# Nanobody mutations against a Sphingopyxis regulator of ribonuclease activity B domain-containing protein

The binder, a 122-residue nanobody, covered a helical patch, a face of β-strands and an adjoining loop on a regulator of ribonuclease activity B domain-containing protein from Sphingopyxis. All structures and binding outcomes were computed, with no experimental measurement behind them.

Target sequence: MLSIIAAAGILSMSLNQVPIAAERLAKEEMSDAEIVSALRDAGDVPNTVRTVSVYFAGEDGPINRLKGDAISLGWRLADVSDANGTLYLWLEREQSTTPEDLARLRQDTLRMEAHYKVKYDGWETSVEAANY

Starting binder: QVQLVESGGGSAQPGGSLRLSCAVSGSIYVGYSLGWFRQAPGKQRELVARITLLNGEINYADSVKGRFTISRDNGWNTVYLQSNSLKPEDSAVYYCNVKRKPGSYPGEYDYWGQGTQVTVSS

The two are predicted to dock like this:
Amino acid sequence: MLSIIAAAGILSMSLNQVPIAAERLAKEEMSDAEIVSALRDAGDVPNTVRTVSVYFAGEDGPINRLKGDAISLGWRLADVSDANGTLYLWLEREQSTTPEDLARLRQDTLRMEAHYKVKYDGWETSVEAANY
Amino acid sequence: QVQLVESGGGSAQPGGSLRLSCAVSGSIYVGYSLGWFRQAPGKQRELVARITLLNGEINYADSVKGRFTISRDNGWNTVYLQSNSLKPEDSAVYYCNVKRKPGSYPGEYDYWGQGTQVTVSS
């Protein structure tokens, strides 16, 4: 279900056809609501574009396949680390924290989890308050 | 990426109060834990108070419980330590700390201020 999309001279890949289990999606929606509440309480402006970090864990093969495709999927590599036989992957991209952008984040990350057989381990971002 | 500047230290008499402030600049993340540590001469640095951004959970060292209060402004640009009923054993350099744990990613990142001296006369 992986497709290649060429735009502006950059090759990209899409996981739009990868199915996500409804239970997995619903569980992540609940977790995201907690993070969003903390962001808004701290003064985050939803429309502000900022760096969003996402985390994956898994076996070497699966994680290295995801790492190798990350740029084509629209992500940059922030870091990778091995701990106790598990490989951890930290990816980043620019986006807002609007409900629409977070819904896309949720779909994209859970599709990566399903396709690459890795564990999606959540996201975080900076609080982006209005310029004072 | 995070800079921490403490202020509000100084001298106090036993039973007095001081309010410490920590100015936090740079990116603030939901996964941050912010707190105060202190170190007296010849002793190890110890936790005084900590607050977690995500859920607001607060922890105090037993030695300051009921006397010290950690707080912050709404935007987490300043973290405070209201230090009441001060004792000579509270004399130490007080450090502001931010701990970042990027999700389940291994490792922790600690950021420290330069410290502010609190001296309570005996």

Numbering ran sequentially along each chain, without an antibody scheme. Residues are the binder's unless marked as the target's. Each design was built from and compared with the baseline, the best design up to that point.

Initially, CDR1 lay along target residues 124–127 and reached target Ala38 and Leu39. CDR2 met target Glu34 and Ile35, while CDR3 covered the strands around target Tyr55, Tyr88 and Trp90.

## p.Gly31Arg and p.Arg100His

Placed in the starting baseline, p.Gly31Arg and p.Arg100His shifted predicted binding favorably. In CDR1, Gly31 had only grazed target Glu124; Arg31 packed against it and hydrogen-bonded to the backbone of target Trp123. In CDR3, His100 replaced a salt bridge to target Glu124 with a hydrogen bond and packing, and left target Trp90. Engaging the glutamate from both loops may have helped, although neither mutation was isolated. Both were carried forward.

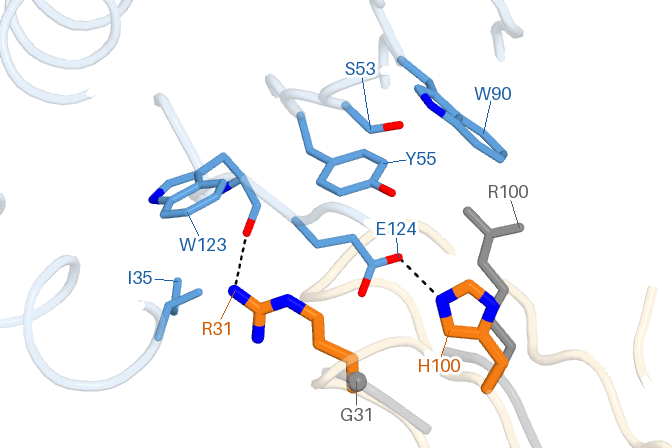
p.Gly31Arg and p.Arg100His near target Trp90, Trp123 and Glu124, with old side chains gray, new ones orange and target residues blue. Throughout, dashed lines are the polar contacts of just the one model drawn; the text follows the consensus of the predictions, so the two can differ.

## p.Asp110Asn

With p.Asp110Asn, predicted binding stayed put. Neither residue at this CDR3 position made a steady target contact, which probably explained why removing the charge mattered little. The baseline was retained.

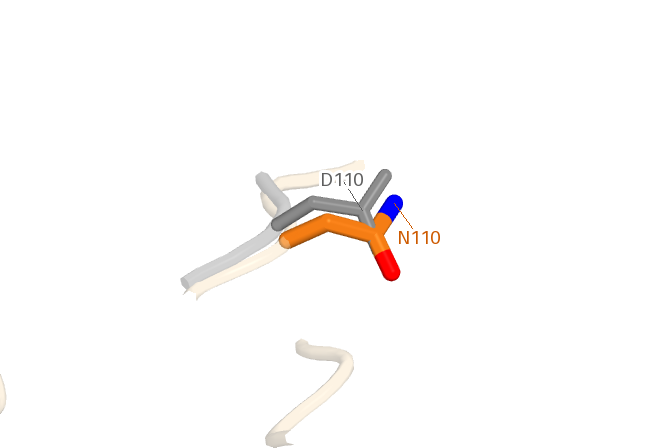
p.Asp110Asn, with no target residue close enough to be drawn.

## p.Ser27Leu

As for p.Ser27Leu, the binder was predicted to bind far worse. Ser27 in CDR1 had only brushed target Ser126, and the leucine variant could not be placed reliably. So faint a contact did not explain the loss. Serine was kept.

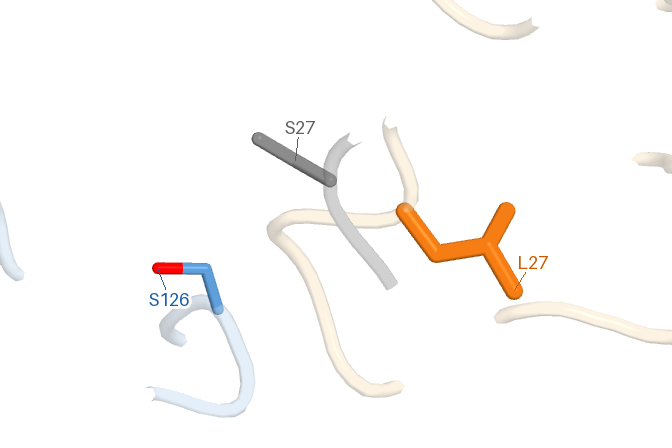
p.Ser27Leu near target Ser126, with the variant laid onto the earlier pose.

## p.Ile28Leu, p.Pro102Ala and p.Ser104Gly

Introducing p.Ile28Leu, p.Pro102Ala and p.Ser104Gly left predicted binding about where it was. Leu28 preserved CDR1's packing and backbone hydrogen bond with target Val127, and Ala102 in CDR3 still rested on target Tyr55. Gly104 lacked serine's hydrogen bond to target Asp121, suggesting that this bond was dispensable or its loss offset. The baseline was unchanged.

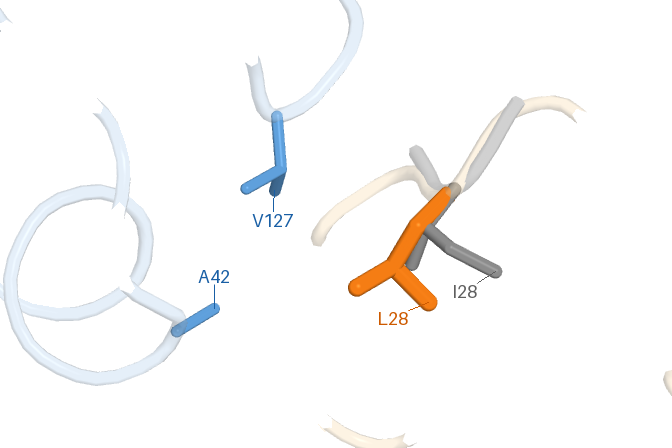
p.Ile28Leu near target Ala42 and Val127.

## p.Pro102Leu, p.Ser104Pro and p.Pro106Leu

With p.Pro102Leu, p.Ser104Pro and p.Pro106Leu in CDR3, predicted binding went down. Leu102 left target Tyr55, Pro104 packed on target Asp121 without hydrogen bonding, and Leu106 moved from target Ala83 and Tyr88 to target Tyr55. Tyr105 also lost its contacts with target Tyr55 and Asp79. Because proline restricts the backbone, these exchanges may have reshaped the loop. None was kept.

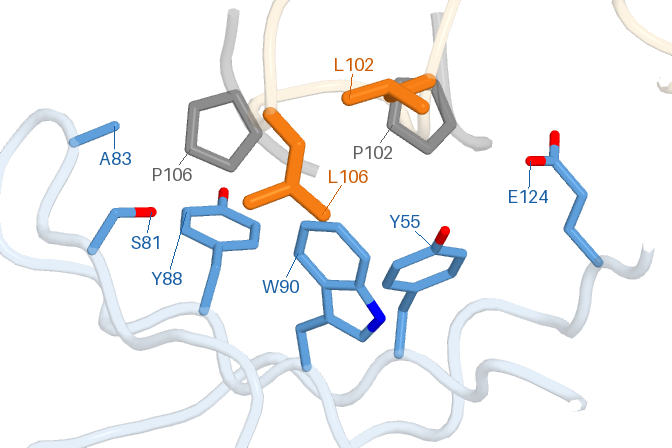
p.Pro102Leu and p.Pro106Leu near target Tyr55, Ala83, Tyr88 and Glu124.

## p.Tyr29Phe, p.Lys99Tyr and p.Tyr105Trp

As for p.Tyr29Phe, p.Lys99Tyr and p.Tyr105Trp, the binder was predicted to bind better. Phe29 preserved packing along target residues 124–126, and CDR3 position 99 remained without steady contact. Trp105 gave up a hydrogen bond to target Asp79 but extended its packing to target Val80 and Leu89, while Arg31 lost packing on target Glu124. The broader ring plausibly suited the strand face, though its contribution was not isolated. All three entered the baseline.

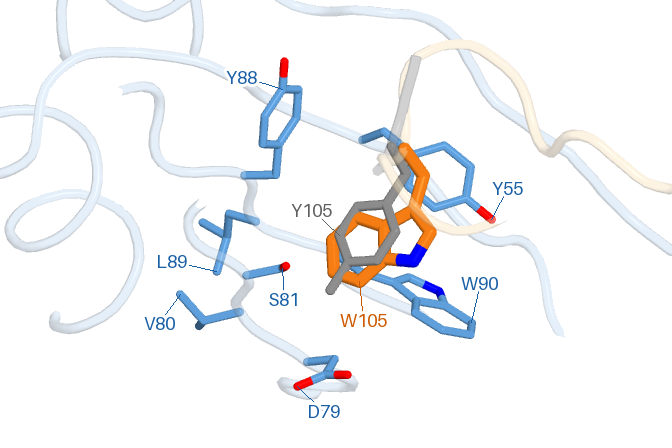
p.Tyr105Trp among target Tyr55, Asp79, Val80, Ser81, Tyr88, Leu89 and Trp90.

## p.Ile28Asn, p.Leu54Phe and p.Pro102Gln

Placed in the baseline, p.Ile28Asn, p.Leu54Phe and p.Pro102Gln shifted predicted binding very unfavorably, and no dependable complex emerged. Ile28 had packed on target Val127, Leu54 on target Glu34 and Ile35, and Pro102 on target Tyr55. Disturbing nonpolar contacts in every CDR at once may have been too much. The set was discarded.

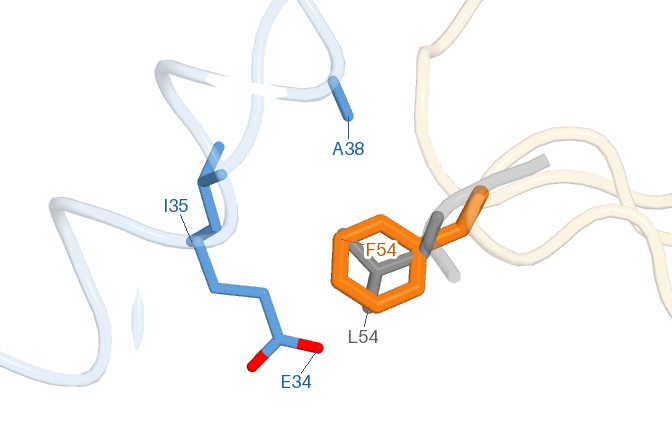
p.Leu54Phe near target Glu34, Ile35 and Ala38.

## p.Leu54Phe and p.Trp105Phe

With p.Leu54Phe and p.Trp105Phe, predicted binding fell. Phe54 additionally reached target Ala38, Phe105 met the same residues as tryptophan, and Pro106 gained target Ser81. However, Ile28 lost packing on target Val127, as did framework Trp76 on target Ala42. The binder may have settled less snugly overall. Neither mutation was kept.

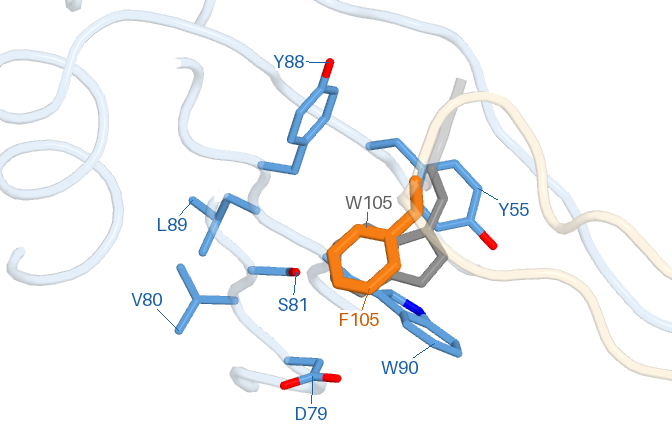
p.Trp105Phe near target Tyr55, Asp79, Tyr88 and Trp90.

## p.Phe29Asn

As for p.Phe29Asn, predicted binding improved. Asn29 packed only on target Glu124, giving up target Thr125 and Ser126, and Ile28 lost packing on target Val127. In exchange, Val30 gained packing on target Ile35 and Glu124 and a backbone hydrogen bond with target Thr125. The benefit therefore seemed to come through better seating of the neighboring residue. This design became the baseline.

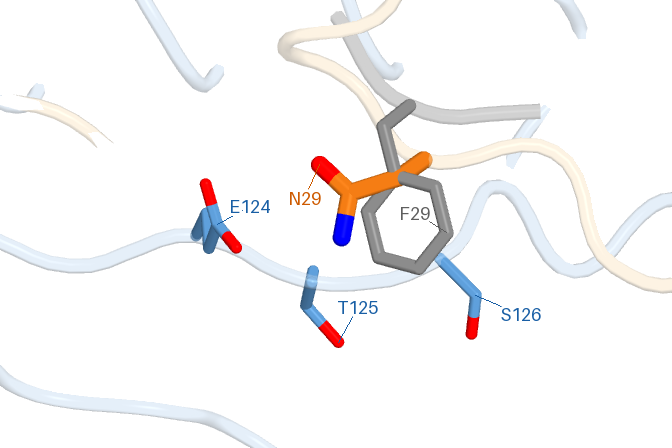
p.Phe29Asn near target Glu124, Thr125 and Ser126.

## p.Ile28Val, p.Leu54His and p.Pro102Asp

Introducing p.Ile28Val, p.Leu54His and p.Pro102Asp sharply weakened predicted binding. Val28 kept the backbone bond to target Val127, but His54 only skimmed the helix on which leucine had packed. Asp102 hydrogen-bonded to target Tyr55 yet lay close to the like-charged target Glu124, and Arg31 lost the salt bridge it made to that glutamate in the baseline. Repulsion and poorer packing may both have contributed. The baseline stood.

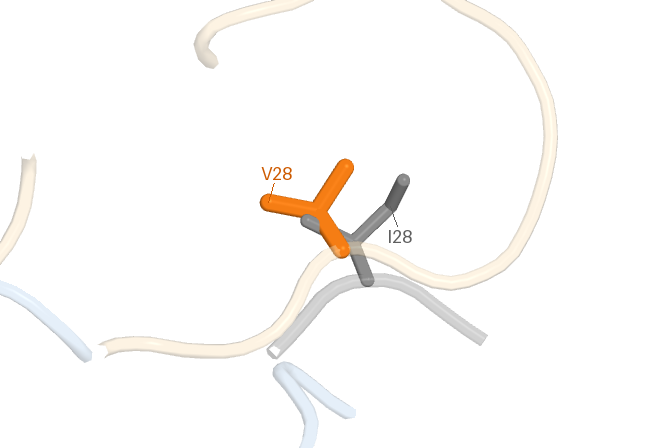
p.Ile28Val, with no target residue near enough to be shown.

## p.Ile28Ala

With p.Ile28Ala, predicted binding dropped steeply. The backbone hydrogen bond moved from target Val127 to target Ser126. Val30 lost packing on target Ile35 and Glu124, and Leu54 on target Ile35. A bulky aliphatic side chain thus appeared to keep CDR1 in register, even when only its backbone bonded to the target. Isoleucine was retained.

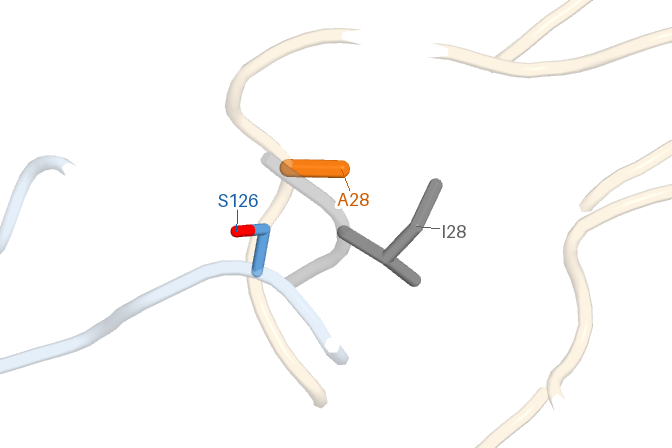
p.Ile28Ala near target Ser126, with the old binder laid onto the new pose.

## p.Asn55Tyr and p.Pro106Ile

As for p.Asn55Tyr and p.Pro106Ile, the binder was predicted to bind worse. In CDR2, the new tyrosine packed and hydrogen-bonded with target Glu34, which asparagine had scarcely reached. Ile106 kept target Ala83 and Tyr88 but lost target Ser81. Losing proline's rigidity may have outweighed the new bond, although the mutations were not separated. Both were dropped.

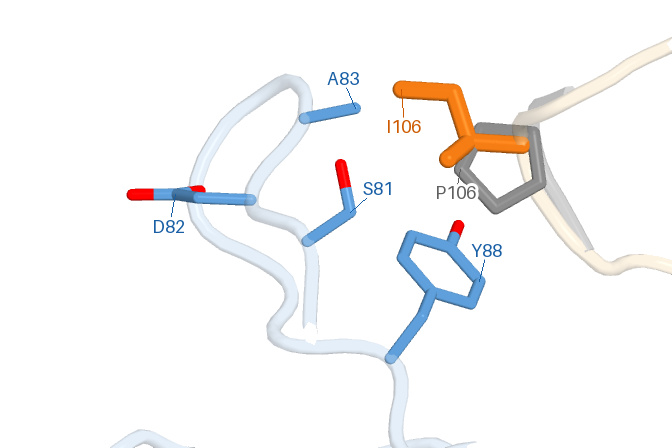
p.Pro106Ile near target Ser81, Asp82, Ala83 and Tyr88.

## p.Asn29Gly, p.Leu53Arg and p.Asn55Ser

Placed in the baseline, p.Asn29Gly, p.Leu53Arg and p.Asn55Ser shifted predicted binding very unfavorably and left the binder's position uncertain. Asn29 had packed on target Glu124, whereas Leu53 and Asn55 in CDR2 had lightly touched target Ala38 and Glu34, respectively. Glycine may have loosened CDR1, or arginine may have fitted poorly beside the helix. None was adopted.

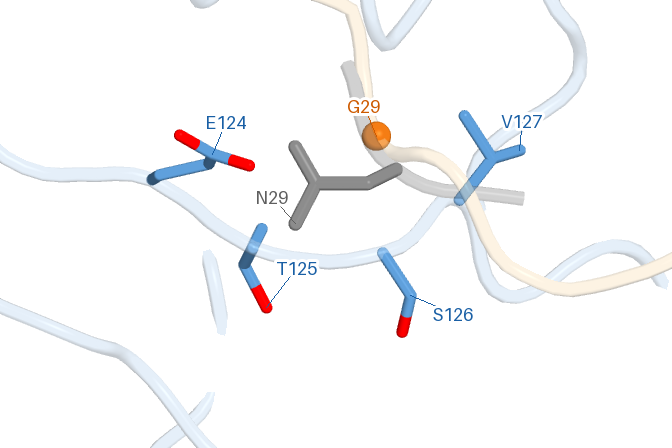
p.Asn29Gly near target Glu124, Thr125, Ser126 and Val127.

## p.Asn29Tyr, p.Trp105Tyr and p.Pro106Gly

With p.Asn29Tyr, p.Trp105Tyr and p.Pro106Gly, predicted binding declined. Tyr29 again spanned target residues 124–126, while Arg31 exchanged its salt bridge to target Glu124 for a backbone hydrogen bond. Tyr105 abandoned most of tryptophan's site for target Ala57, Tyr88 and Asp121, and Gly106 only grazed target Tyr88. Since tyrosine had occupied that site earlier beside Pro106, glycine's flexibility may have allowed the slippage. The baseline was kept.

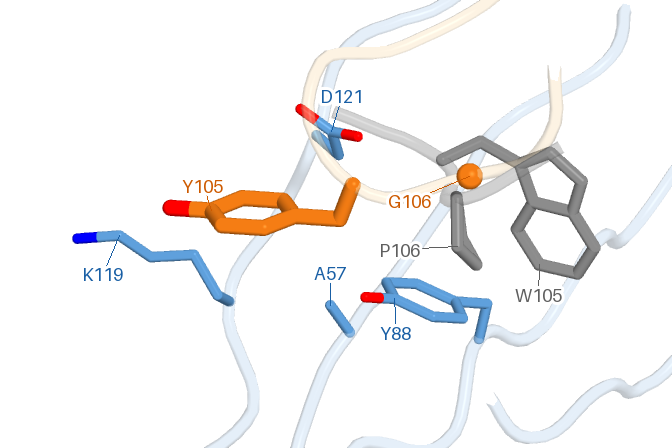
p.Trp105Tyr and p.Pro106Gly near target Ala57, Tyr88, Lys119 and Asp121, with the old binder laid onto the new pose.

## p.Leu53Pro

As for p.Leu53Pro, predicted binding was far worse. Like leucine, proline made only faint contact with the target helix. Ile28 regained target Val127, but Val30 lost packing on target Ile35 and Glu124. Proline may have distorted CDR2 and thereby displaced the adjacent CDR1. Leucine stayed.

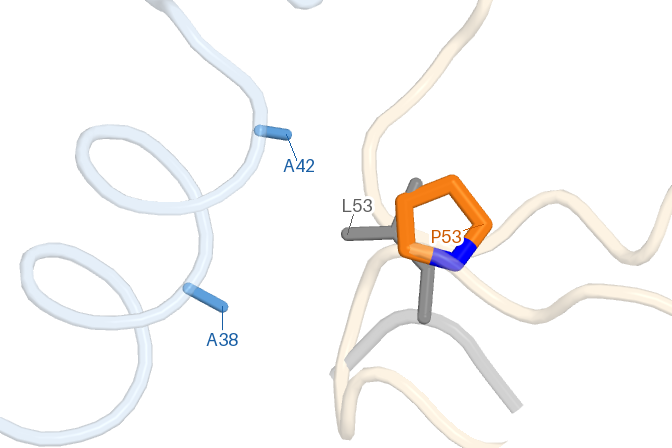
p.Leu53Pro near target Ala38 and Ala42.

## p.Asn29Thr

Introducing p.Asn29Thr lowered predicted binding. Thr29 added a hydrogen bond to target Glu124, and Ile28 regained target Val127, but Val30 lost the packing and backbone bond it had acquired with Asn29. Being small and polar was apparently insufficient; asparagine may have favored a backbone shape less accessible to β-branched threonine. The mutation was not kept.

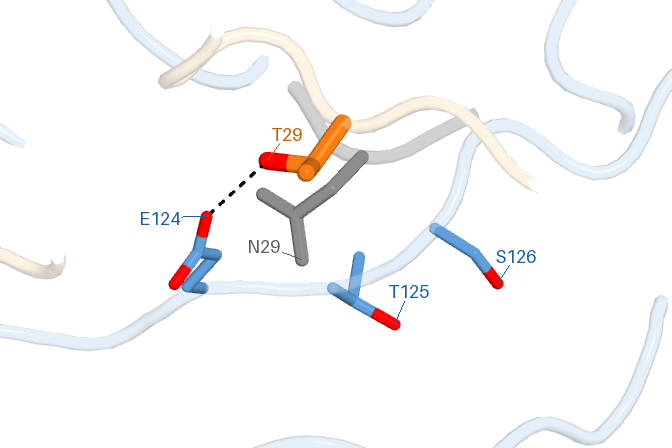
p.Asn29Thr near target Glu124, Thr125 and Ser126.

## p.Val30Tyr and p.Pro102Thr

With p.Val30Tyr and p.Pro102Thr, predicted binding fell sharply, and the complex could not be modelled reliably. Val30 had nestled among target Ile35, Ala38, Leu39 and Glu124, where tyrosine was plausibly too large. Threonine also replaced the proline resting on target Tyr55, so the cause remained unresolved. The baseline was unchanged.

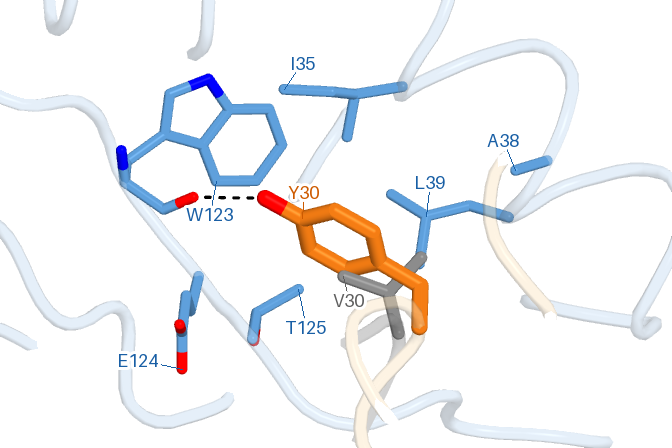
p.Val30Tyr near target Ile35, Ala38, Leu39 and Glu124.

## p.Leu54Phe

As for p.Leu54Phe alone, the binder was predicted to bind worse. Phenylalanine packed on target Glu34 and Ile35 as leucine had, but Val30 lost contact with target Ile35. The ring may have crowded this shared surface, consistent with the losses in both earlier designs containing it. Leucine was retained.

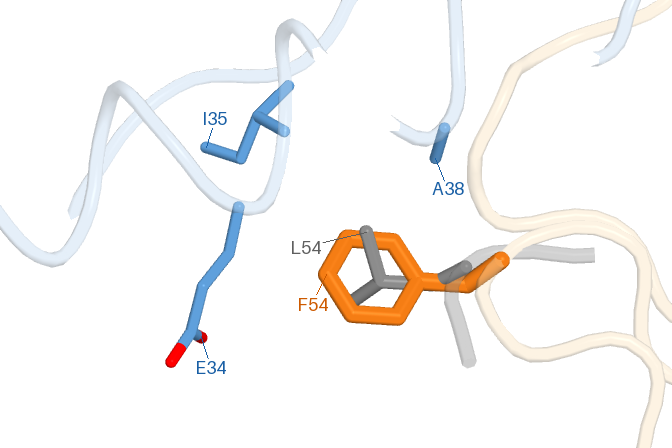
p.Leu54Phe beside target Glu34, Ile35 and Ala38.

## Best design and target preferences

The best design combined p.Tyr29Asn, p.Gly31Arg, p.Lys99Tyr, p.Arg100His and p.Tyr105Trp. It had a confidently modelled interface and was predicted to bind far better than the starting nanobody.

Best binder: QVQLVESGGGSAQPGGSLRLSCAVSGSINVRYSLGWFRQAPGKQRELVARITLLNGEINYADSVKGRFTISRDNGWNTVYLQSNSLKPEDSAVYYCNVYHKPGSWPGEYDYWGQGTQVTVSS

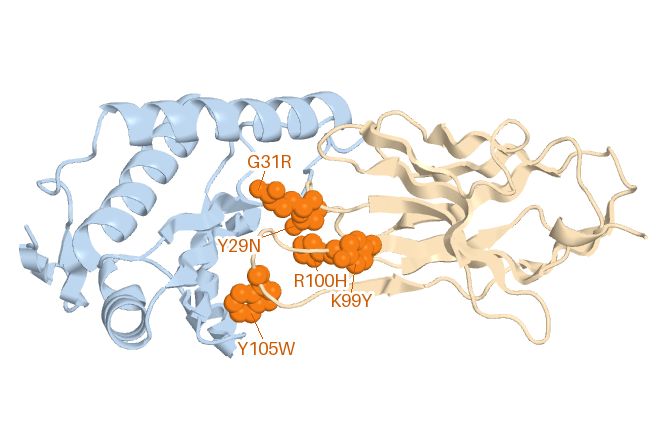
The whole complex, with the target pale blue, the binder pale orange and side chains differing from the start as orange spheres.

In CDR1, the predictions favored backbone hydrogen bonds to target Thr125 and Val127, supported by a bulky aliphatic residue at 28, asparagine at 29 and compact Val30 against the helix. Leu54 and Trp76 completed the helical contacts. Target Glu124 was best served by positively charged or hydrogen-bonding partners, here Arg31 and His100. On the strands, the favored arrangement was a large aromatic residue at 105, flanked by a small residue at 102 and proline at 106, although this evidence came from combined mutations. Positions 104 and 110 appeared more permissive.

The predictions argued against leucine at 27, alanine at 28, threonine at 29, proline at 53 and phenylalanine at 54. Less directly, they disfavored bulk at 30, negative charge near target Glu124 and replacement of Pro106. Above all, they discouraged gaining a local contact at the expense of Val30's seating between the target's helix and loop.